Client: The target is a bacterial HTH merR-type domain-containing protein, possibly just one domain of it.

Target sequence: MTTTPEAATITPSMARQHNLTPGQVAEMFNVNPKTVARWASTGVLPSIRTPGGHRRFREADVVALLNR

Starting antibody Fv: VH: QVQLVQSGAEVKKPGASVKVSCKASGYTFTSNGIHWVRQAPGQGLEWMGTIYPSVGLTNYAQKFQGRVSMTRDTSTSTVYMELSSLRYEDTAVYYCARLVTRVTEGDEIRVRSYLGYWGQGTLVTVSS VL: QSVLTQPASVSGSPGQSITISCTGTSSNIGRYDSVSWYQQHPGKAPKLMIYEVSKRPSGVSSRFSGSKSGNTASLTISGLQAEDEADYYCFSYTRGLIGVFGGGTKLTVL

In silico complex, binder last:
Amino acid sequence: MTTTPEAATITPSMARQHNLTPGQVAEMFNVNPKTVARWASTGVLPSIRTPGGHRRFREADVVALLNR
Amino acid sequence: QVQLVQSGAEVKKPGASVKVSCKASGYTFTSNGIHWVRQAPGQGLEWMGTIYPSVGLTNYAQKFQGRVSMTRDTSTSTVYMELSSLRYEDTAVYYCARLVTRVTEGDEIRVRSYLGYWGQGTLVTVSS
Amino acid sequence: QSVLTQPASVSGSPGQSITISCTGTSSNIGRYDSVSWYQQHPGKAPKLMIYEVSKRPSGVSSRFSGSKSGNTASLTISGLQAEDEADYYCFSYTRGLIGVFGGGTKLTVL
Repeated sequence: MTTTPEAATITPSMARQHNLTPGQVAEMFNVNPKTVARWASTGVLPSIRTPGGHRRFREADVVALLNR
Repeated sequence: QVQLVQSGAEVKKPGASVKVSCKASGYTFTSNGIHWVRQAPGQGLEWMGTIYPSVGLTNYAQKFQGRVSMTRDTSTSTVYMELSSLRYEDTAVYYCARLVTRVTEGDEIRVRSYLGYWGQGTLVTVSS
Repeated sequence: QSVLTQPASVSGSPGQSITISCTGTSSNIGRYDSVSWYQQHPGKAPKLMIYEVSKRPSGVSSRFSGSKSGNTASLTISGLQAEDEADYYCFSYTRGLIGVFGGGTKLTVL
């Protein structure tokens, strides 16, 4: 299980991955979804792809980015 | 114009629960987080936690873990804060406040946030 | 008590300037440029006066200014007026997006 010190302290779902969409992440950060897509492609925000090719994000990784 | 309108005052007995609502208008409800902050009589402001309505993600102050639950209903643009196992020291005015978030990019991404808009407050009195 | 330390009270005369301090640590005020200041009159909700250390929202008098040095943020009010008499709170984030308020400062205008 990958954690950051701050994410591990805060998130109730340390053992489980949440499937957040680029749009949902963009709303949390108050940025354009294209910005989130760029964060994913540059590796700033880790992501996975669904079988349909859509990006998804883990809650723990999003929280870690919010804490920078 | 941004407004946060909270539910009315409540009187509860020790051990009960209270659920305070905060209806948002004048902006895209899912585009920001909402903080809950309380103030006991004659005391300062105390942060309780945050909800991000777009996903329902919550982050609670350690003091309230296990007793607080924050939820939202996107169809009514409303967030809720529920505090259970009420004690006399939970008597306070409870505020919801809209988080305004800005991101700066450089070598590191940084998030800057502040409480730009506040609800009118909800008095919760815990008494026998 | 509060992680952010403010004086319990400050006072000044009309027309003077006063400064309210807010001292934290390298893990909150020293780390983030997110300090904000809130004014609260009795019976009313807090009002944002300063955000991002030194920025004023629209509609807030230029008599209010903010700064920080190291782990200490400061709110300065110049040209004190009777209506400035209120409680003032600093706020900052810590790690994990946990918000913390200072203990508050009562400003009295004599």

Consultant: Every verdict here rests on predictions, with structures and outcomes alike computed rather than measured.

Client: Numbering sequentially along each chain, with HC and LC marking the antibody's heavy and light chains and unmarked residues belonging to the target, what follows from HC S to R at position 54 and I to S at position 109?

Consultant: The modelled interaction gets much weaker. In the parent, HC S54 in CDR-H2 rests against E27, and HC I109 in CDR-H3 against W39, V44 and L65. The candidate has no reliable placement. Serine probably covers that hydrophobic patch poorly, but either edit could be responsible.

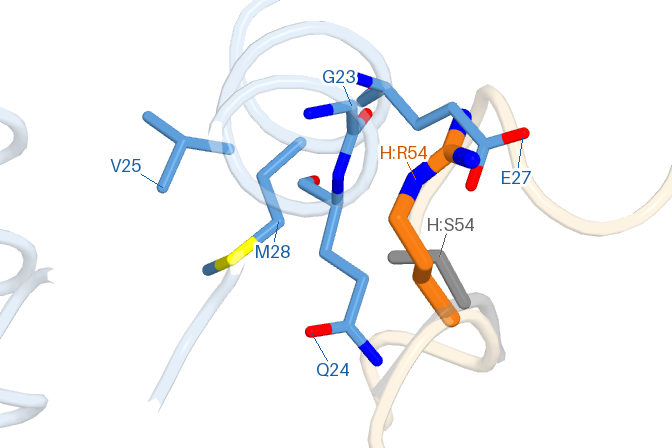
HC S54R, laid onto the parent's pose near Q24, E27 and M28, with the old side chain gray, the new one orange and target residues blue. Here and below, any dashes link polar atoms that lie close in one sampled model; only those that persist from model to model count as bonds in the text.

Client: What about HC Y to R at position 52 and T to N at position 101?

Consultant: Together they weaken the modelled interaction. HC Y52 in CDR-H2 lies against M28, while HC T101 in CDR-H3 touches F29 and hydrogen-bonds to N30 through its backbone. The new pose is uncertain, though more polar side chains plausibly suit methionine and phenylalanine less well.

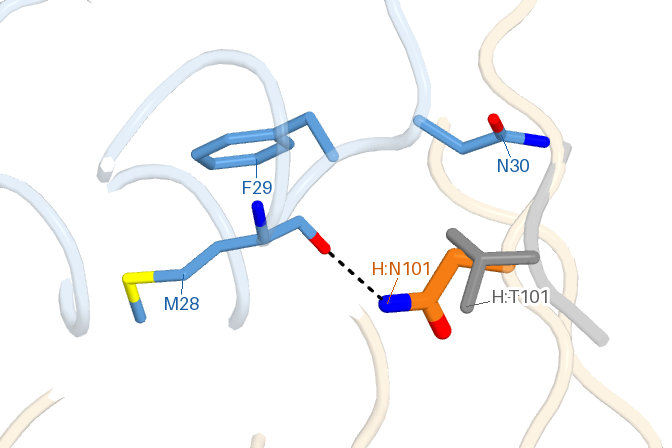
HC T101N beside M28, F29 and N30.

Client: Take HC Y to L at position 52 and T to E at position 101, with LC R to H at position 95.

Consultant: A much weaker modelled interaction results, with no trustworthy pose. The edits remove the ring beside M28, put a charge where threonine meets F29, and replace a CDR-L3 arginine that only grazes N67. Their effects cannot be separated.

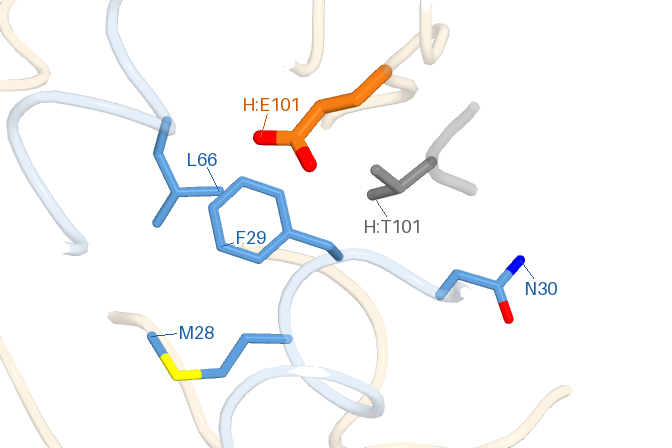
HC T101E with M28, F29, N30 and L66.

Client: How does HC V to M at position 111 fare?

Consultant: The modelled interaction gets weaker. HC V111 in CDR-H3 nestles against F29 and L66. Methionine is also hydrophobic, but longer and more flexible, so the site may need a compact shape. That is an inference, as the candidate's pose is unresolved.

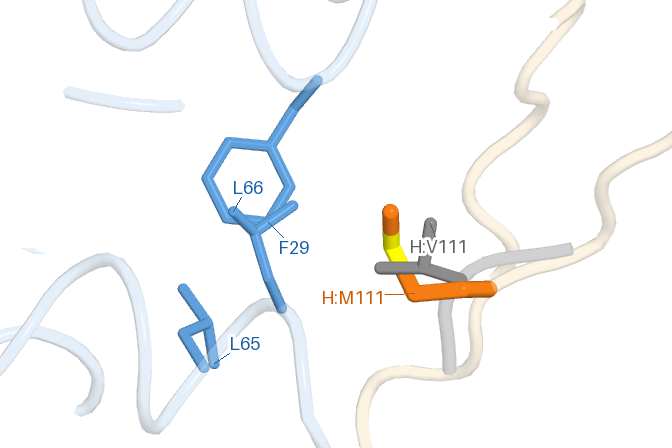
HC V111M near F29, L65 and L66.

Client: And HC T to A at position 101?

Consultant: This weakens the modelled interaction and leaves the pose in doubt. Alanine could still offer its backbone to N30, so the likelier loss is the branched side chain against F29.

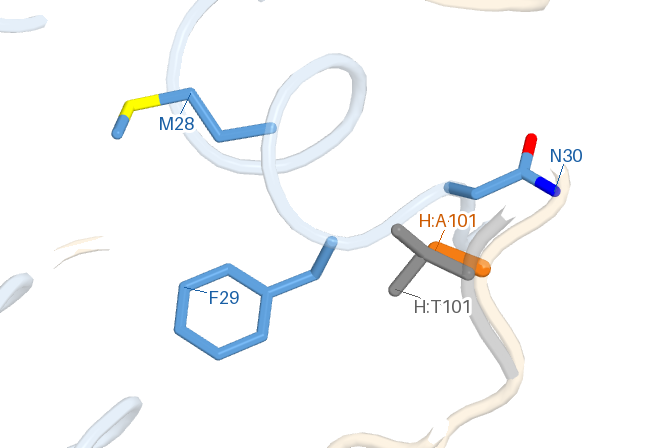
HC T101A alongside M28, F29 and N30.

Client: Suppose we combine HC R to L at position 110 with LC Y to F at position 32 and G to R at position 96.

Consultant: The modelled interaction comes out weaker, without a dependable pose. In the parent, HC R110 brushes R68, LC Y32 in CDR-L1 hydrogen-bonds to the backbone of N67, and the backbone of LC G96 in CDR-L3 bonds to N67 too. Losing tyrosine's hydroxyl or glycine's flexibility could disturb that arrangement.

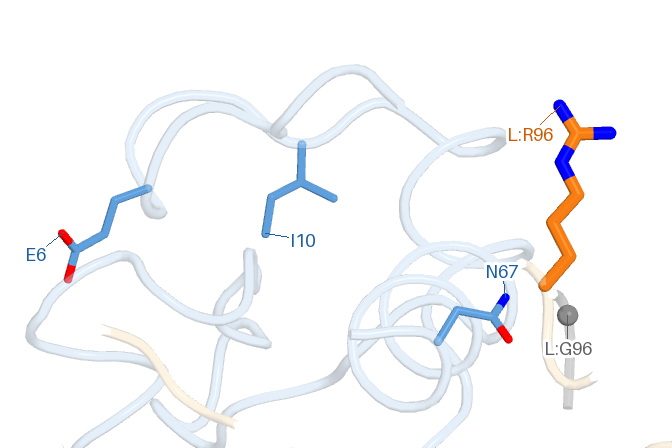
LC G96R with E6, I10 and N67.

Client: What comes of HC T to V at position 101 and S to Q at position 113?

Consultant: The modelled interaction gets stronger, and this becomes the parent. HC V101 keeps the F29 contact and backbone bond to N30, with a methyl replacing threonine's hydroxyl. HC Q113 in CDR-H3 hydrogen-bonds to the backbone of L66, where serine had no steady contact. HC Y52 also reaches L66 and HC V111 forms a backbone-to-backbone bond with R68, while HC I109 loses L65. Either edit may carry the gain.

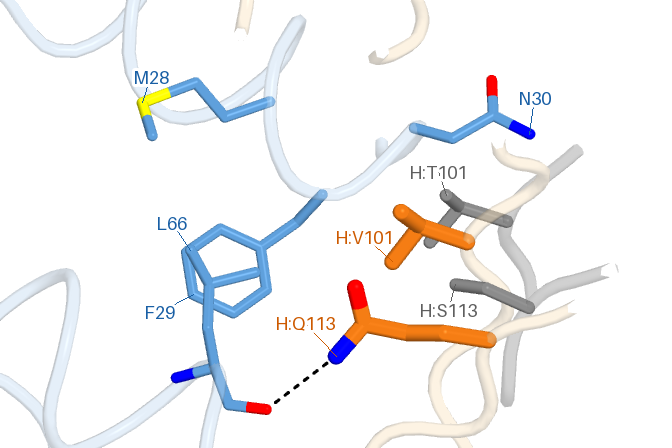
HC T101V and S113Q among M28, F29, N30 and L66.

Client: From there, what about HC Y to F at position 52 and S to N at position 54, plus LC I to V at position 29?

Consultant: Together they strengthen the modelled interaction, and all are carried forward. HC F52 keeps M28 and L66 without the hydroxyl. Where serine merely touched E27, the amide of HC N54 hydrogen-bonds to it and to the backbone of Q24. LC position 29 stays clear of the target. Elsewhere, LC Y32 gains contact with N67, and HC V101 gains L66 but loses its N30 bond. No edit earns sole credit.

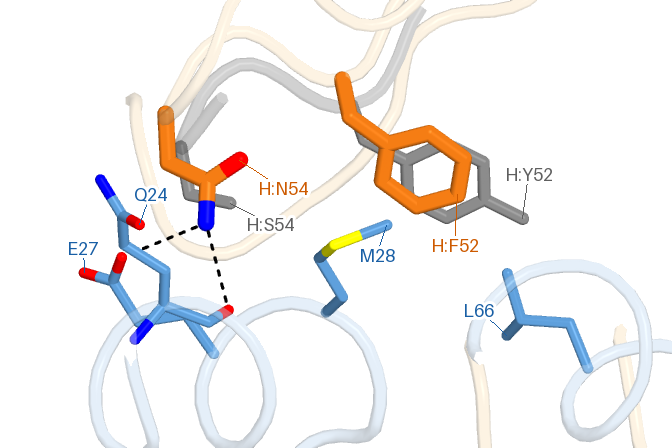
HC S54N and Y52F with Q24, E27, M28 and L66.

Client: What does HC V to L at position 55 do?

Consultant: It makes the modelled interaction much weaker. Valine in CDR-H2 fits against L20 and Q24, whereas leucine keeps only Q24. HC L57 picks up M28, but HC T30 loses its hydrogen bond to E27, and HC N54 its bonds to Q24 and E27. The longer side chain seems to push the loop out of position.

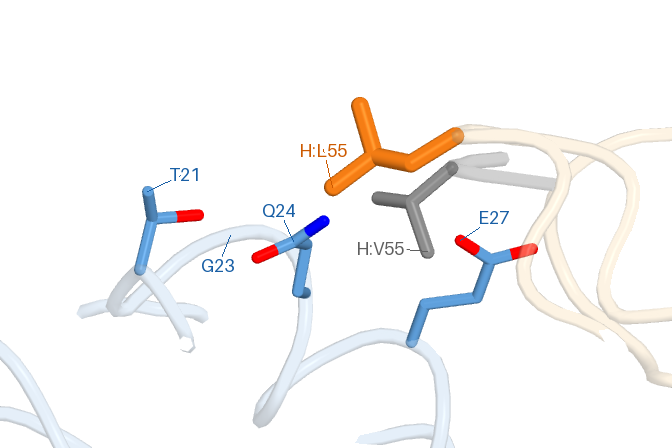
HC V55L near T21, G23, Q24 and E27, with the old binder laid onto the new pose.

Client: And HC N to M at position 54?

Consultant: The modelled interaction weakens sharply. Methionine touches Q24 and E27 but cannot replace the amide's hydrogen bonds. HC V55 also slips off Q24, and LC Y32 off R68. This edge of the target helix appears to prefer a small polar partner.

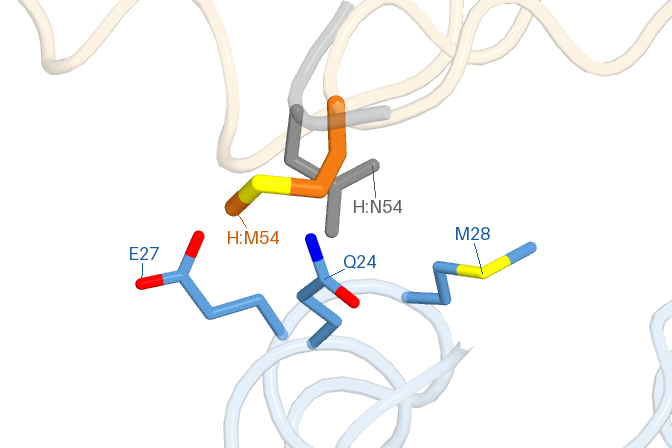
HC N54M beside Q24, E27 and M28.

Client: How about HC F to L at position 52?

Consultant: Here the modelled interaction gets weaker. The ring spans M28 and L66, while leucine only skims M28, and HC V101 loses L66 too. Hydrophobicity without the ring's reach seems insufficient.

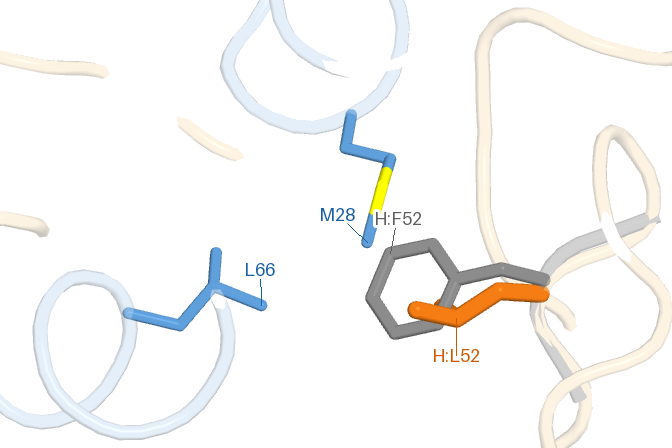
HC F52L with M28 and L66.

Client: What happens with HC I to L at position 109?

Consultant: The modelled interaction is about unchanged, so the parent stays. Leucine gives up V44 but remains against W39, suggesting that hydrophobic cover on the tryptophan matters more than the exact branching.

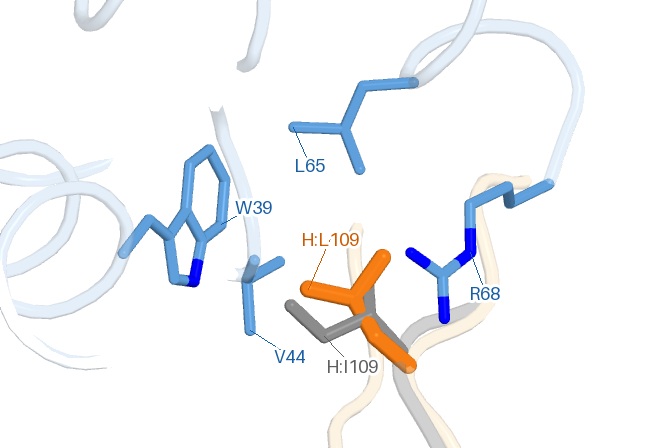
HC I109L near W39, V44, L65 and R68.

Client: Consider HC Y to W at position 114.

Consultant: The modelled interaction strengthens, giving a new parent. Neither ring at this CDR-H3 position steadily touches the target, and HC V101 even loses L66, so the contacts do not explain the gain. Tryptophan might support the loop's shape.

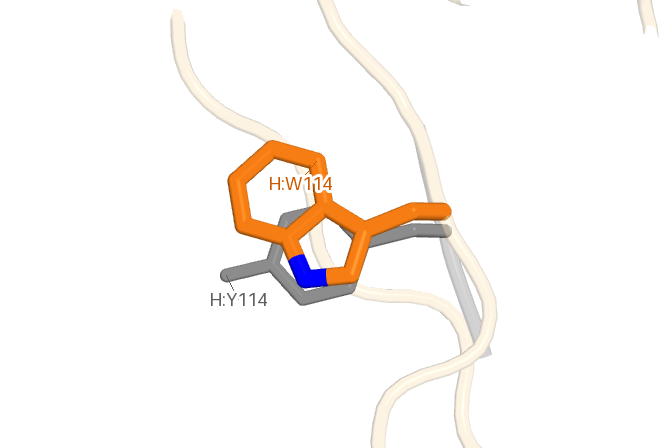
HC Y114W, with no target residue close enough to be drawn.

Client: What of HC F to I at position 52?

Consultant: The result is a weaker modelled interaction. Isoleucine keeps M28 but misses L66, and a new contact between HC S31 and E27 does not compensate. As with leucine, an aliphatic side chain seems a poor substitute for the ring.

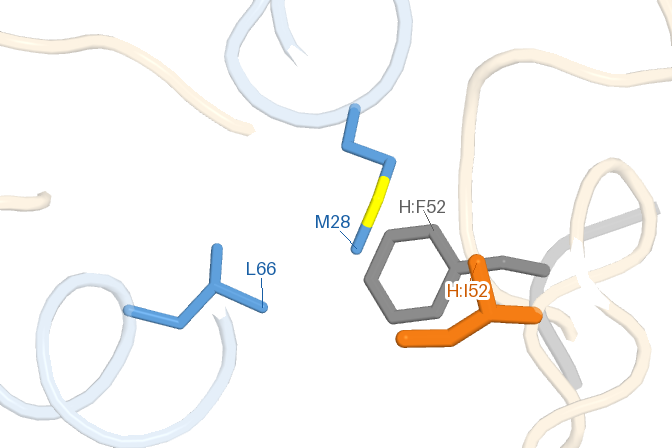
HC F52I next to M28 and L66.

Client: Suppose HC goes from N to S at position 54 and L to Q at position 99.

Consultant: The modelled interaction holds roughly steady, and the parent is kept. Serine touches E27 without asparagine's hydrogen bonds, and neither residue at HC position 99 in CDR-H3 steadily meets the target. However, HC N32 in CDR-H1 now bonds to the backbones of E27 and M28, which may offset the loss.

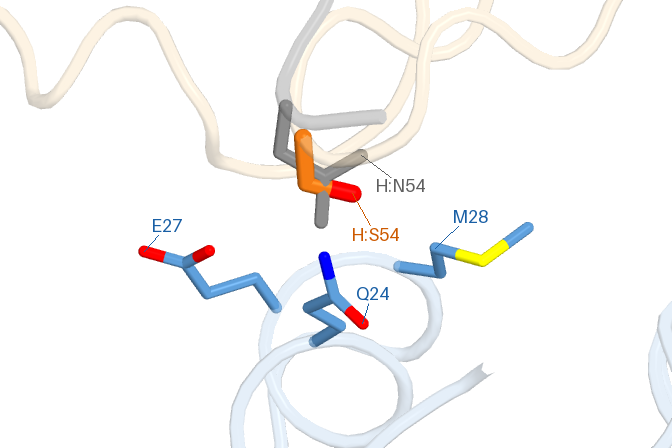
HC N54S with Q24, E27 and M28.

Client: How does HC I to D at position 109 turn out?

Consultant: The modelled interaction gets far weaker. Aspartate gives up V44, though it touches and hydrogen-bonds to W39 and forms a salt bridge with R38. Meanwhile HC E105 loses its bond to W39, and HC V111 loses L66 and its backbone bond to R68. Extra CDR-H2 contacts with E27 and M28 do not rescue it. The new charge may compete with HC E105 and distort CDR-H3.

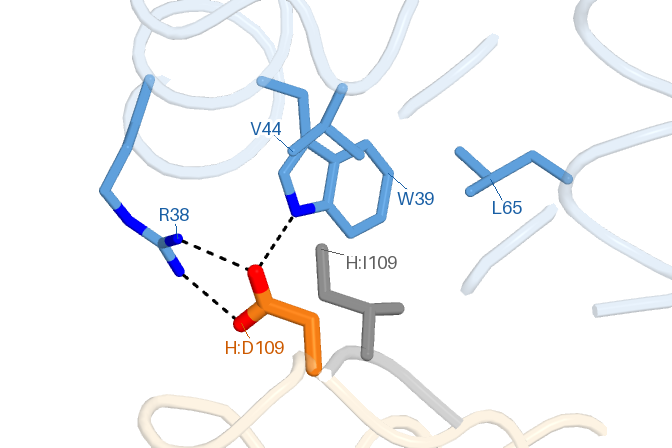
HC I109D among R38, W39, V44 and L65.

Client: And LC I to K at position 98?

Consultant: The modelled interaction gets stronger, and the edit is kept. Neither side chain at this CDR-L3 position has a steady target contact, so the cause is unclear. An indirect effect on the loop beside N67 is possible.

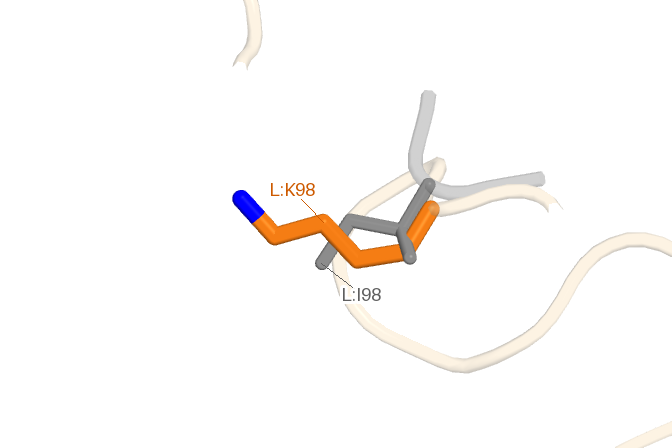
LC I98K, with no target residue near enough to be shown.

Client: Which design comes out best overall?

Consultant: That last candidate does, with a confidently predicted interface and a much stronger modelled interaction than the start. It carries HC F52, N54, V101, Q113 and W114, and LC V29 and K98.

Its sequence is: VH: QVQLVQSGAEVKKPGASVKVSCKASGYTFTSNGIHWVRQAPGQGLEWMGTIFPNVGLTNYAQKFQGRVSMTRDTSTSTVYMELSSLRYEDTAVYYCARLVVRVTEGDEIRVRQWLGYWGQGTLVTVSS VL: QSVLTQPASVSGSPGQSITISCTGTSSNVGRYDSVSWYQQHPGKAPKLMIYEVSKRPSGVSSRFSGSKSGNTASLTISGLQAEDEADYYCFSYTRGLKGVFGGGTKLTVL

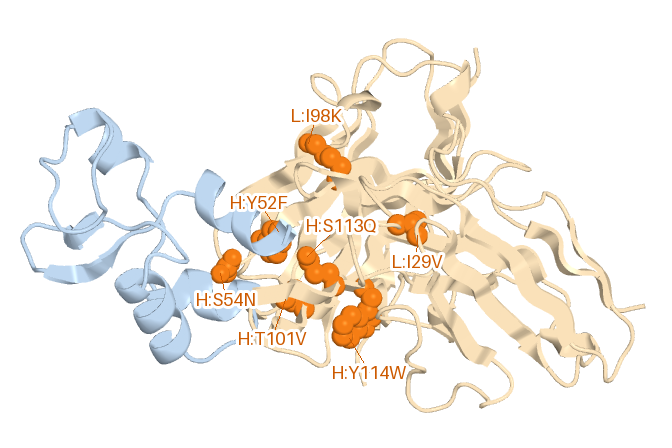
The whole final complex, with the target pale blue, the binder pale orange and side chains that differ from the start as orange spheres.

Client: What does this target want from a binder?

Consultant: The predictions favor closely fitted hydrophobic side chains bordered by hydrogen bonds. M28 and L66 suit an aromatic ring at HC 52. Compact, branched residues fit at HC 55 against L20 and Q24, and at HC 101, 103 and 111 around F29. W39 suits isoleucine or leucine at HC 109, with HC E105 bonding to it and pairing with R38.

On the polar edges, the predicted interface uses HC T30 and a small polar residue at HC 54 for E27, and HC Q113 for the backbone of L66. N67 is held by LC Y32 and the backbones of LC T94, G96 and L97. HC W114 and LC K98 are favored for reasons the contacts leave open.

The predictions argue against leucine at HC 55, methionine at HC 54 or 111, aliphatic replacements at HC 52, alanine at HC 101, and aspartate at HC 109, even though it offers a salt bridge.